Designing an antibody Fv against a metal-sensing transcriptional repressor

The target is a metal-sensing transcriptional repressor from Nocardioides, possibly a single domain of it: MELQSEDISAVILRMKRAHGHLASVISMLETGVDDESALTQLAAVNKAISRSGYALVFHALHVRSGDPVVDTDELKRIEKLFLSLA

The starting Fv, with its heavy chain (HC) and light chain (LC) each numbered sequentially: VH: QVQLVQSGAEVKKPGASVKVSCKASGYISDDDFINWVRQATGQGLEWMGGMNFEYGFSGYAQKFQGRVTMTTNTAISTAYMELSSLRSEDTAVYYCVREQFIELGGGEAVLSDPWGQGTLVTVSS VL: QSVLTQPPSASGTPGQRVTISCSGSSSNGGLILMSWYQQLPGTAPKLLIYSGNRRASGVPDRFSGSKSGTSASLAIGGLQSEDEADYYCAAFDDNDPFSFVFGGGTRLTVL

Structure prediction before any mutation:
Amino acid sequence: MELQSEDISAVILRMKRAHGHLASVISMLETGVDDESALTQLAAVNKAISRSGYALVFHALHVRSGDPVVDTDELKRIEKLFLSLA
Amino acid sequence: QVQLVQSGAEVKKPGASVKVSCKASGYISDDDFINWVRQATGQGLEWMGGMNFEYGFSGYAQKFQGRVTMTTNTAISTAYMELSSLRSEDTAVYYCVREQFIELGGGEAVLSDPWGQGTLVTVSS
Amino acid sequence: QSVLTQPPSASGTPGQRVTISCSGSSSNGGLILMSWYQQLPGTAPKLLIYSGNRRASGVPDRFSGSKSGTSASLAIGGLQSEDEADYYCAAFDDNDPFSFVFGGGTRLTVL
Repeated sequence: MELQSEDISAVILRMKRAHGHLASVISMLETGVDDESALTQLAAVNKAISRSGYALVFHALHVRSGDPVVDTDELKRIEKLFLSLA
Repeated sequence: QVQLVQSGAEVKKPGASVKVSCKASGYISDDDFINWVRQATGQGLEWMGGMNFEYGFSGYAQKFQGRVTMTTNTAISTAYMELSSLRSEDTAVYYCVREQFIELGGGEAVLSDPWGQGTLVTVSS
Repeated sequence: QSVLTQPPSASGTPGQRVTISCSGSSSNGGLILMSWYQQLPGTAPKLLIYSGNRRASGVPDRFSGSKSGTSASLAIGGLQSEDEADYYCAAFDDNDPFSFVFGGGTRLTVL
């Protein structure tokens, strides 16, 4: 069994939850729910997306730590992506 | 270290509602969910639903849609599960349990520790 | 609709290895992030295995999990009398990000 496929399942689950939560925020705005409430929930969505991104970076690093040959250019690209996350 | 302490046992009549509390001591990440699981005497575990502790967005098992409401009061670090229109088959021990995202070891979501001690709800027919 | 199926009982003698199976079925997706719980009589469940094969903190290495396709297994090596308990598999539903499912449970008797 590939370790990679199991490790990514939780990241995908978290992203799916953020997706559903964002849809709920959009619905709140469409039905005229209080702006402060909608903004609070949107902040939660932003955090969930950012944390999913950090987890994805961790997954990418973990997979590569098992490789017999280290690709330093690839690691630098992953580092750049990590630094771009809010 | 986190602990979950639940409210005491309740006896209810059919048709009534029950609200079980689950107080957290220690840090709960704003990414963590509190889930509710019940177990009738001599029966298996049954997931009822889960809710993000900090922000309150939630999902319920299909079986309980329309009868269950999960809420939090973050000012006192307490989660609640309310079950309405009680029937005798709702007699069970109700647990709250933390679900967390475990980034070390491969990025997992799991109903981890702690579990609450359980709250017996008895619905006398 | 997602279902996890376990044998209702299992048994073994001290020192032996026992395996408890868990079979998943779902109409349009999979069950992911398989976990295993031990419930001693009169207590809340305790996490043993998460993500199919990772041991929770403090769990002896004689407990191990595996997953192949839609099936998962919990193995208990060096069986001890204190392992007599109910065991549940569980998983998240890949198609419903808030949905979680328990198996029906397996009562392990140590003879």

All structures and outcomes here come from a structure prediction model, and none has been tested experimentally.

The first variant, HC F33->G/HC F101->L/LC P97->K, comes out far behind the starting design in the prediction. Originally, HC F101 lies against target A10, V11, R14 and A55, while HC F33 and LC P97 both meet target R17. The variant cannot be placed reliably. Removing two aromatic rings and putting a positive charge near an arginine could each contribute.

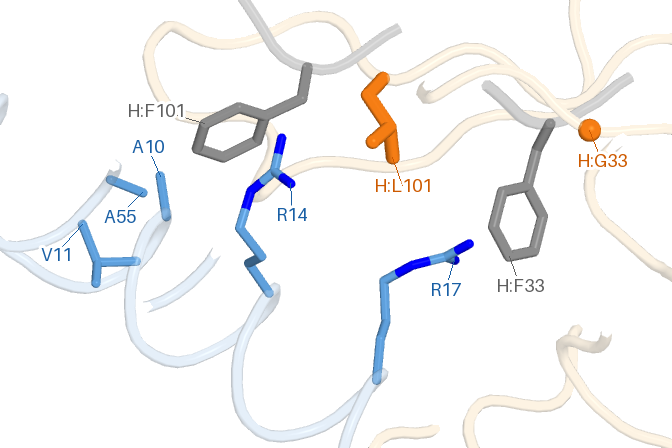
HC F101->L and HC F33->G near target A10, V11, R14, R17 and A55, with old side chains gray, new ones orange and target residues blue. Each close-up shows one of several predicted models, with close polar atoms joined by dashes; the text follows the consensus of the predictions, so the two can differ.

HC F33->D/HC G107->L/LC S51->H is about level by the score. HC D33 forms a salt bridge with target R17 in place of the ring contact, HC L107 reaches target L3 and A55, and LC H51 hydrogen-bonds to target D7. More contacts do not automatically make a better design, and the start remains the running best.

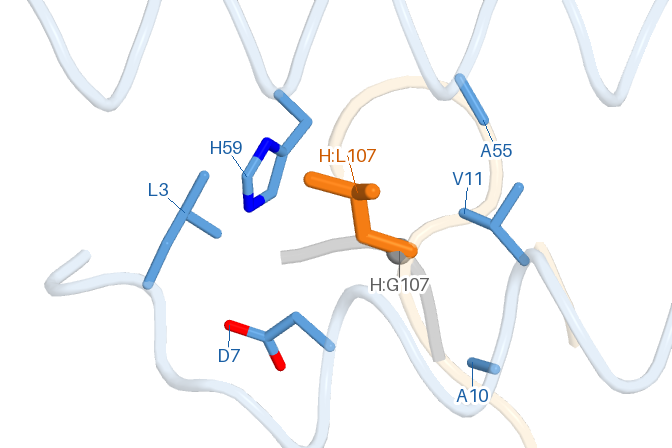
HC G107->L with target L3, D7, A10, V11, A55 and H59.

HC D30->G/HC D31->I/HC G106->S is expected to reduce affinity sharply. The two CDR-H1 aspartates had formed salt bridges, HC D30 with target K47 and R51, and HC D31 with target R14. The model finds no dependable binding mode for the variant, plausibly because this basic patch loses its acidic partners.

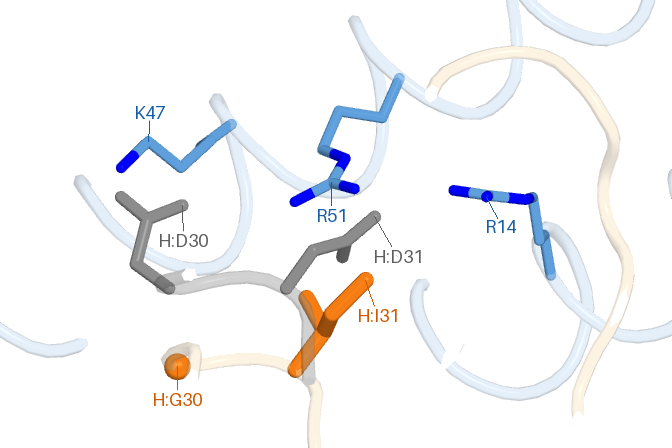
HC D31->I and HC D30->G beside target R14, K47 and R51.

With HC L104->P/HC G106->A/LC D94->S, the prediction hardly moves. HC position 104 has no stable contact either way, while HC A106 touches target A55 and hydrogen-bonds through its backbone to target R14. LC S94 keeps the backbone hydrogen bond to target K16 but gives up the salt bridge, which therefore looks dispensable.

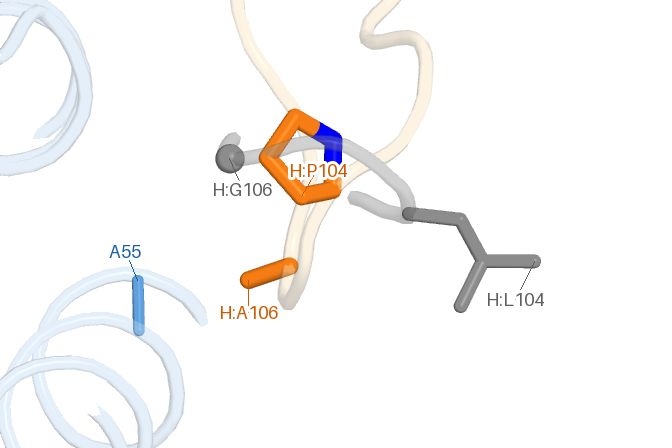
HC G106->A and HC L104->P near target A55, with the old binder laid onto the new pose.

HC S29->A/LC L33->Y/LC F98->W is inferior by the score. HC position 29 loses only a marginal contact. LC Y33 still covers target S9 and A10, adding a hydrogen bond to the A10 backbone, and LC W98 still meets target R17. However, LC F92 leaves target L13 and two light-chain salt bridges disappear, so the bulkier rings may displace their neighbors.

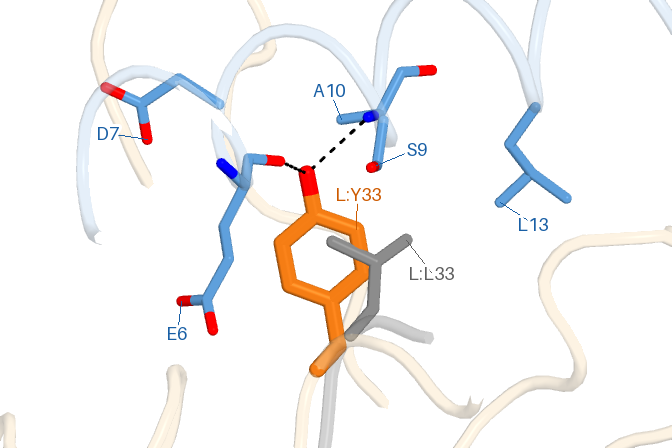
LC L33->Y with target E6, D7, S9, A10 and L13.

LC I32->V/LC D94->L/LC F98->Y is expected to enhance affinity and becomes the running best. LC V32 retains the contact with target S9. In CDR-L3, LC L94 trades the salt bridge with target K16 for nonpolar contact with target I12 and L13, keeping its backbone hydrogen bond. LC Y98 stays against target R17 and adds hydrogen bonds to the backbone of R17 and H21. Both substitutions suit their surroundings, but the pose also shifts, and no single mutation can be credited.

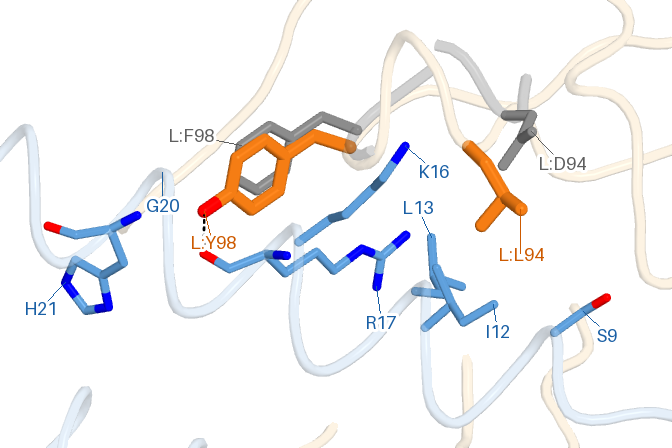
LC D94->L and LC F98->Y with target I12, L13, K16, R17 and H21.

HC L104->F/HC G107->T/LC R54->F leaves predicted affinity much as in the running best. HC position 104 loses its contact with target F58, and none of the three new side chains engages the target consistently. These positions seem to contribute little in this pose.

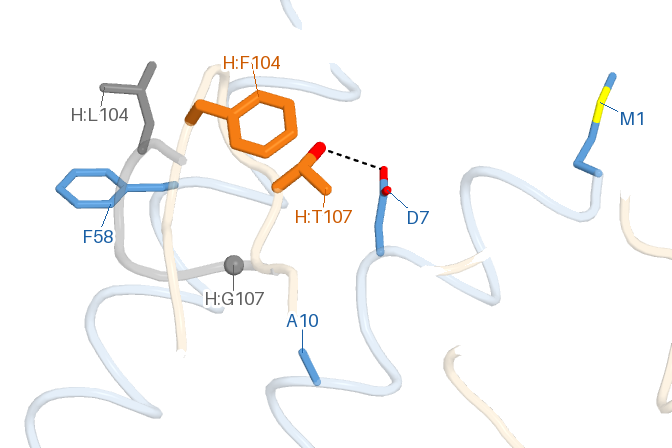
HC G107->T and HC L104->F near target M1, D7, A10 and F58.

HC F33->I/HC Y55->L/LC L33->P is greatly inferior by the score. Beforehand, HC F33 only grazes target R17, HC Y55 contacts target Q41 and A44, and LC L33 covers target S9 and A10. The variant has no trustworthy placement. Proline restricts the backbone and might distort CDR-L1, though the other mutations cannot be excluded.

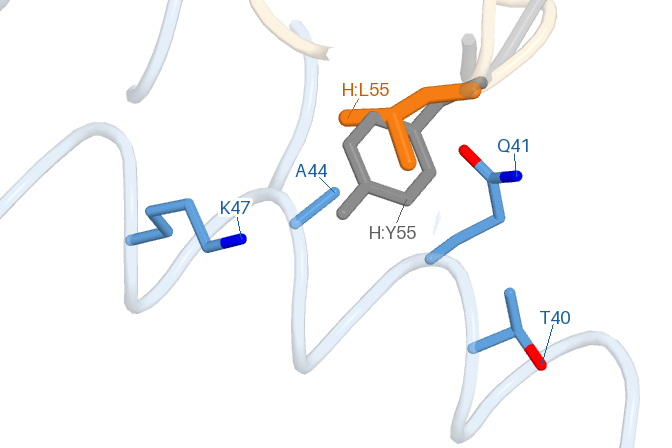
HC Y55->L near target T40, Q41, A44 and K47, with the variant laid onto the earlier design's pose.

HC F57->Y/LC F100->L comes out ahead in the prediction, and both mutations join the running best. HC Y57 rests against target H21 as the phenylalanine did, and LC position 100 has no stable target contact before or after. These local contacts do not explain the gain. It may arise from a shift in pose, in which HC Y55 reaches target T40, HC E108 meets target V11, and the backbone hydrogen bond of HC G106 moves from target R14 to H59.

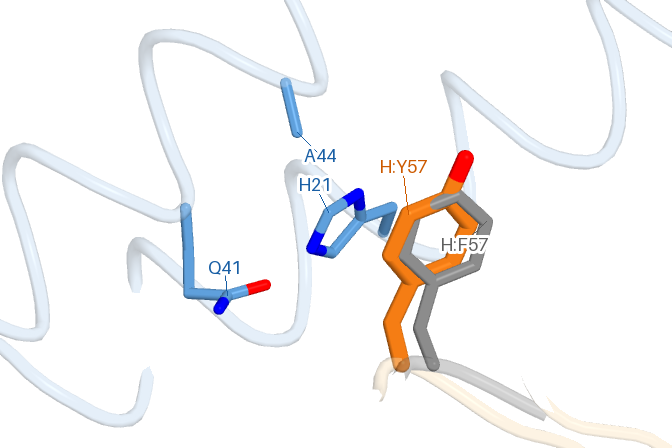
HC F57->Y with target H21, Q41 and A44.

HC E103->M/HC G107->I/LC F92->L makes no real difference to the score. HC M103 adds target A55 to the existing contact with F58, HC I107 reaches target D7 and H62, and LC L92 still meets target L13. The extra nonpolar contact may be offset by losing the hydrogen bond from HC G106 to target H59.

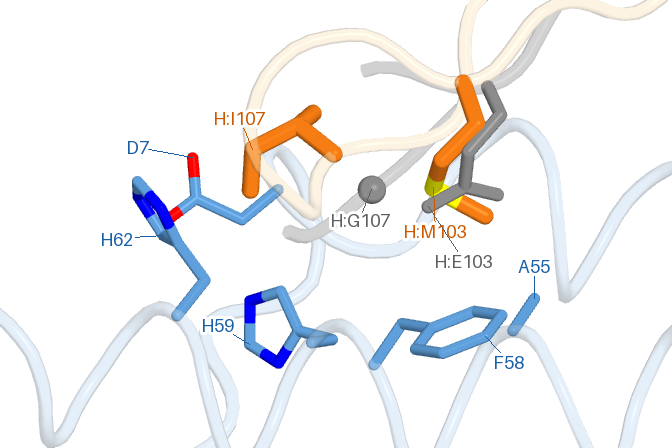
HC E103->M and HC G107->I with target D7, A55, F58, H59 and H62.

HC A109->L/HC D113->G/LC F92->L falls far behind in the prediction. The pose shifts, and HC F101 loses target A10 and L13. LC L92 keeps its contact and was tolerated in the previous variant, so suspicion falls on the CDR-H3 mutations. HC L109 makes only glancing contacts and position 113 no stable ones, suggesting an indirect effect on loop shape.

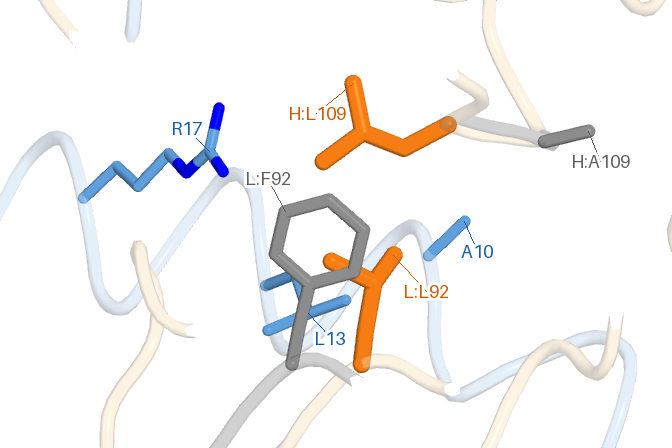
LC F92->L and HC A109->L near target A10, L13 and R17.

HC Y55->T/HC G106->S roughly ties with the running best by the score. HC T55 gives up target T40 and A44 but preserves the backbone hydrogen bond to target Q41, so the ring appears optional. HC S106 keeps the bond to target H59 and adds one to target D7. Tolerance of this serine strengthens the case that removing HC D30 and D31 caused the earlier large drop.

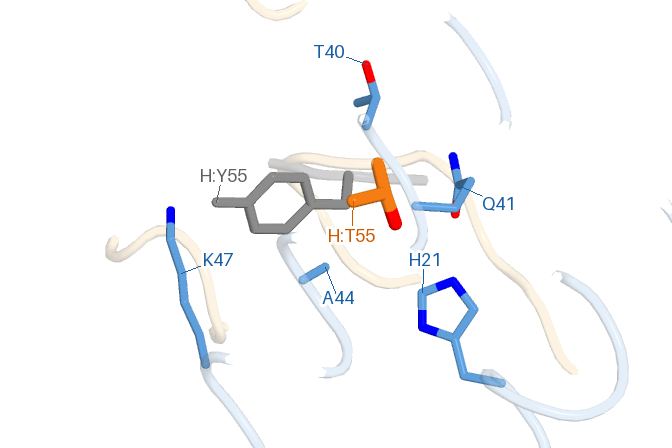
HC Y55->T with target H21, T40, Q41, A44 and K47.

For HC G107->I/HC L111->E/LC S99->A, expected affinity is essentially unchanged. HC I107 touches target H62, where glycine had only brushed target D7, and the other two positions stay out of steady contact. Once more, enlarging HC position 107 brings no evident benefit.

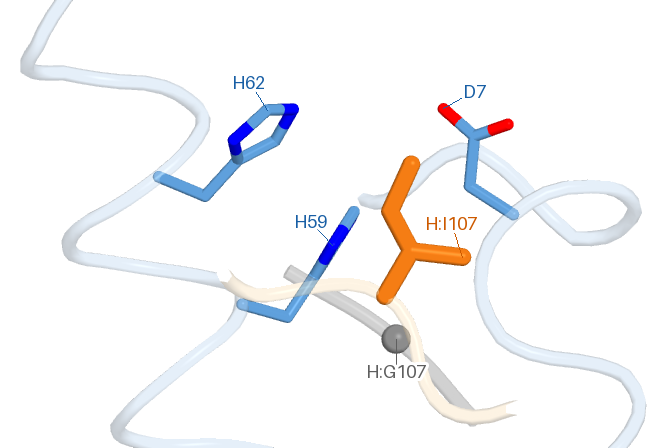
HC G107->I near target D7, H59 and H62.

HC F101->Y/HC G106->L/LC F92->I is expected to reduce affinity. HC Y101 retains target R14 but loses A10 and L13, perhaps because a hydroxyl fits that nonpolar surface poorly. HC L106 exchanges the hydrogen bond to target H59 for contact with H62, while LC I92 stays on target L13. Either heavy-chain mutation could account for the loss.

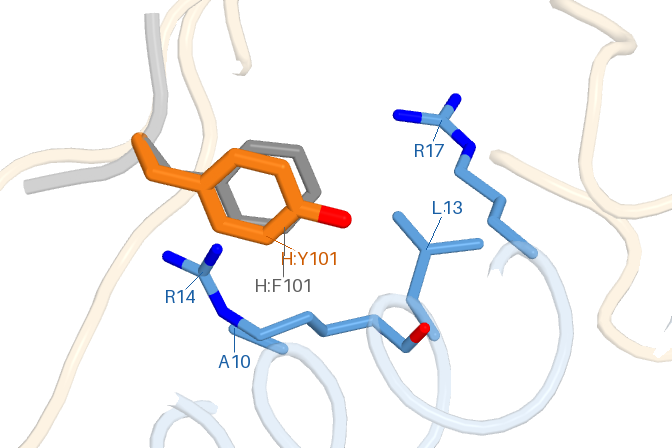
HC F101->Y with target A10, L13, R14 and R17.

HC E103->Q/HC G105->R finishes about even in the prediction. HC Q103 lies against target F58 just as glutamate did, so the charge seems unnecessary. HC R105 only skims target H62, losing the glycine's backbone hydrogen bond without apparent cost.

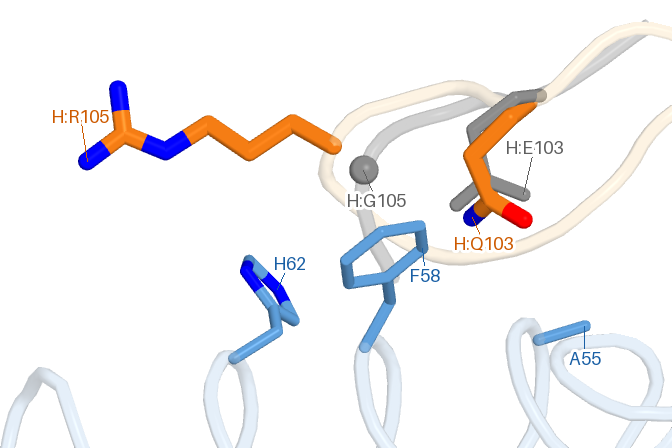
HC E103->Q and HC G105->R near target A55, F58 and H62.

LC P97->G/LC Y98->D comes out behind in the prediction. Both original residues lay against target R17 and formed hydrogen bonds with it. LC G97 has no lasting contact, and LC D98 sits by target L13 and K16 instead of pairing with the arginine. A more flexible loop and the lost cover over R17 are likely explanations.

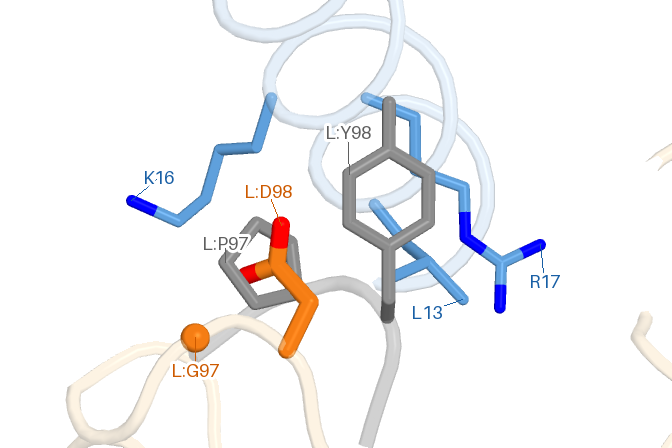
LC Y98->D and LC P97->G with target L13, K16 and R17, the old binder laid onto the new pose.

HC Y57->F/LC L94->D/LC Y98->L is comparable to the running best by the score. HC F57 contacts target G20 and H21, LC D94 regains its salt bridge with target K16, and LC L98 lies against target R17 without the hydrogen bond. Two earlier mutations are reversed here at no clear cost, although new CDR-H3 contacts with target D7 may compensate. This cautions against crediting the earlier gains to individual side chains.

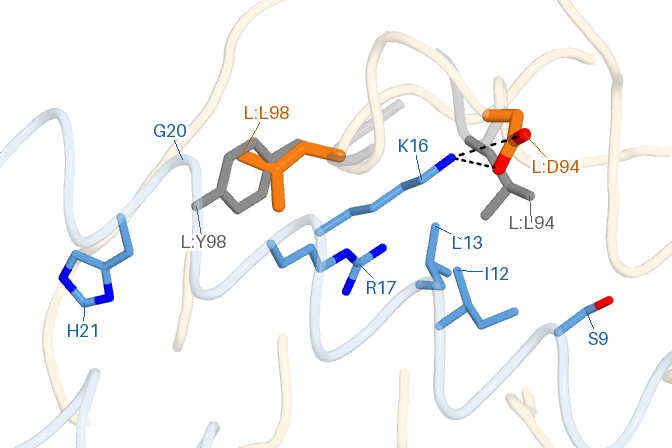
LC L94->D and LC Y98->L with target I12, L13, K16, R17 and H21.

The best design overall carries HC F57->Y/LC I32->V/LC D94->L/LC F98->Y/LC F100->L. It is far superior to the start by the score, though its interface is predicted with only moderate confidence.

Its sequence is: VH: QVQLVQSGAEVKKPGASVKVSCKASGYISDDDFINWVRQATGQGLEWMGGMNFEYGYSGYAQKFQGRVTMTTNTAISTAYMELSSLRSEDTAVYYCVREQFIELGGGEAVLSDPWGQGTLVTVSS VL: QSVLTQPPSASGTPGQRVTISCSGSSSNGGLVLMSWYQQLPGTAPKLLIYSGNRRASGVPDRFSGSKSGTSASLAIGGLQSEDEADYYCAAFDLNDPYSLVFGGGTRLTVL

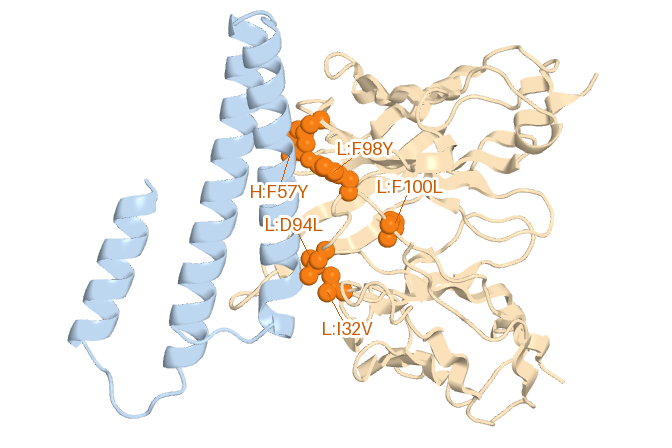
The whole final complex, with the target pale blue, the binder pale orange and side chains that differ from the start as orange spheres.

The predictions favor a binder that pairs acidic residues with this target's basic side chains and covers the nonpolar surface beside them. HC D30, D31, E99 and E108 supply the charges for target R14, R17, K47 and R51. Phenylalanine at HC 101 covers target A10 and L13, supported by leucine at LC 33 and phenylalanine or leucine at LC 92. Around target K16 and R17, the preference is for proline at LC 97 and a phenylalanine, tyrosine or leucine at LC 98, while LC 94 accepts several side chains that preserve its backbone hydrogen bond. An aromatic at HC 57 meets target H21, and small residues suit HC 106. HC 103 to 105 and 107 are permissive.

Since every mutation was tried in combination, the warnings are tentative. The predictions disfavor removing the CDR-H1 aspartates, replacing HC F101, putting proline at LC 33, enlarging LC 33 and 98 together, stripping the cover from target R17, and altering HC A109 and D113 together.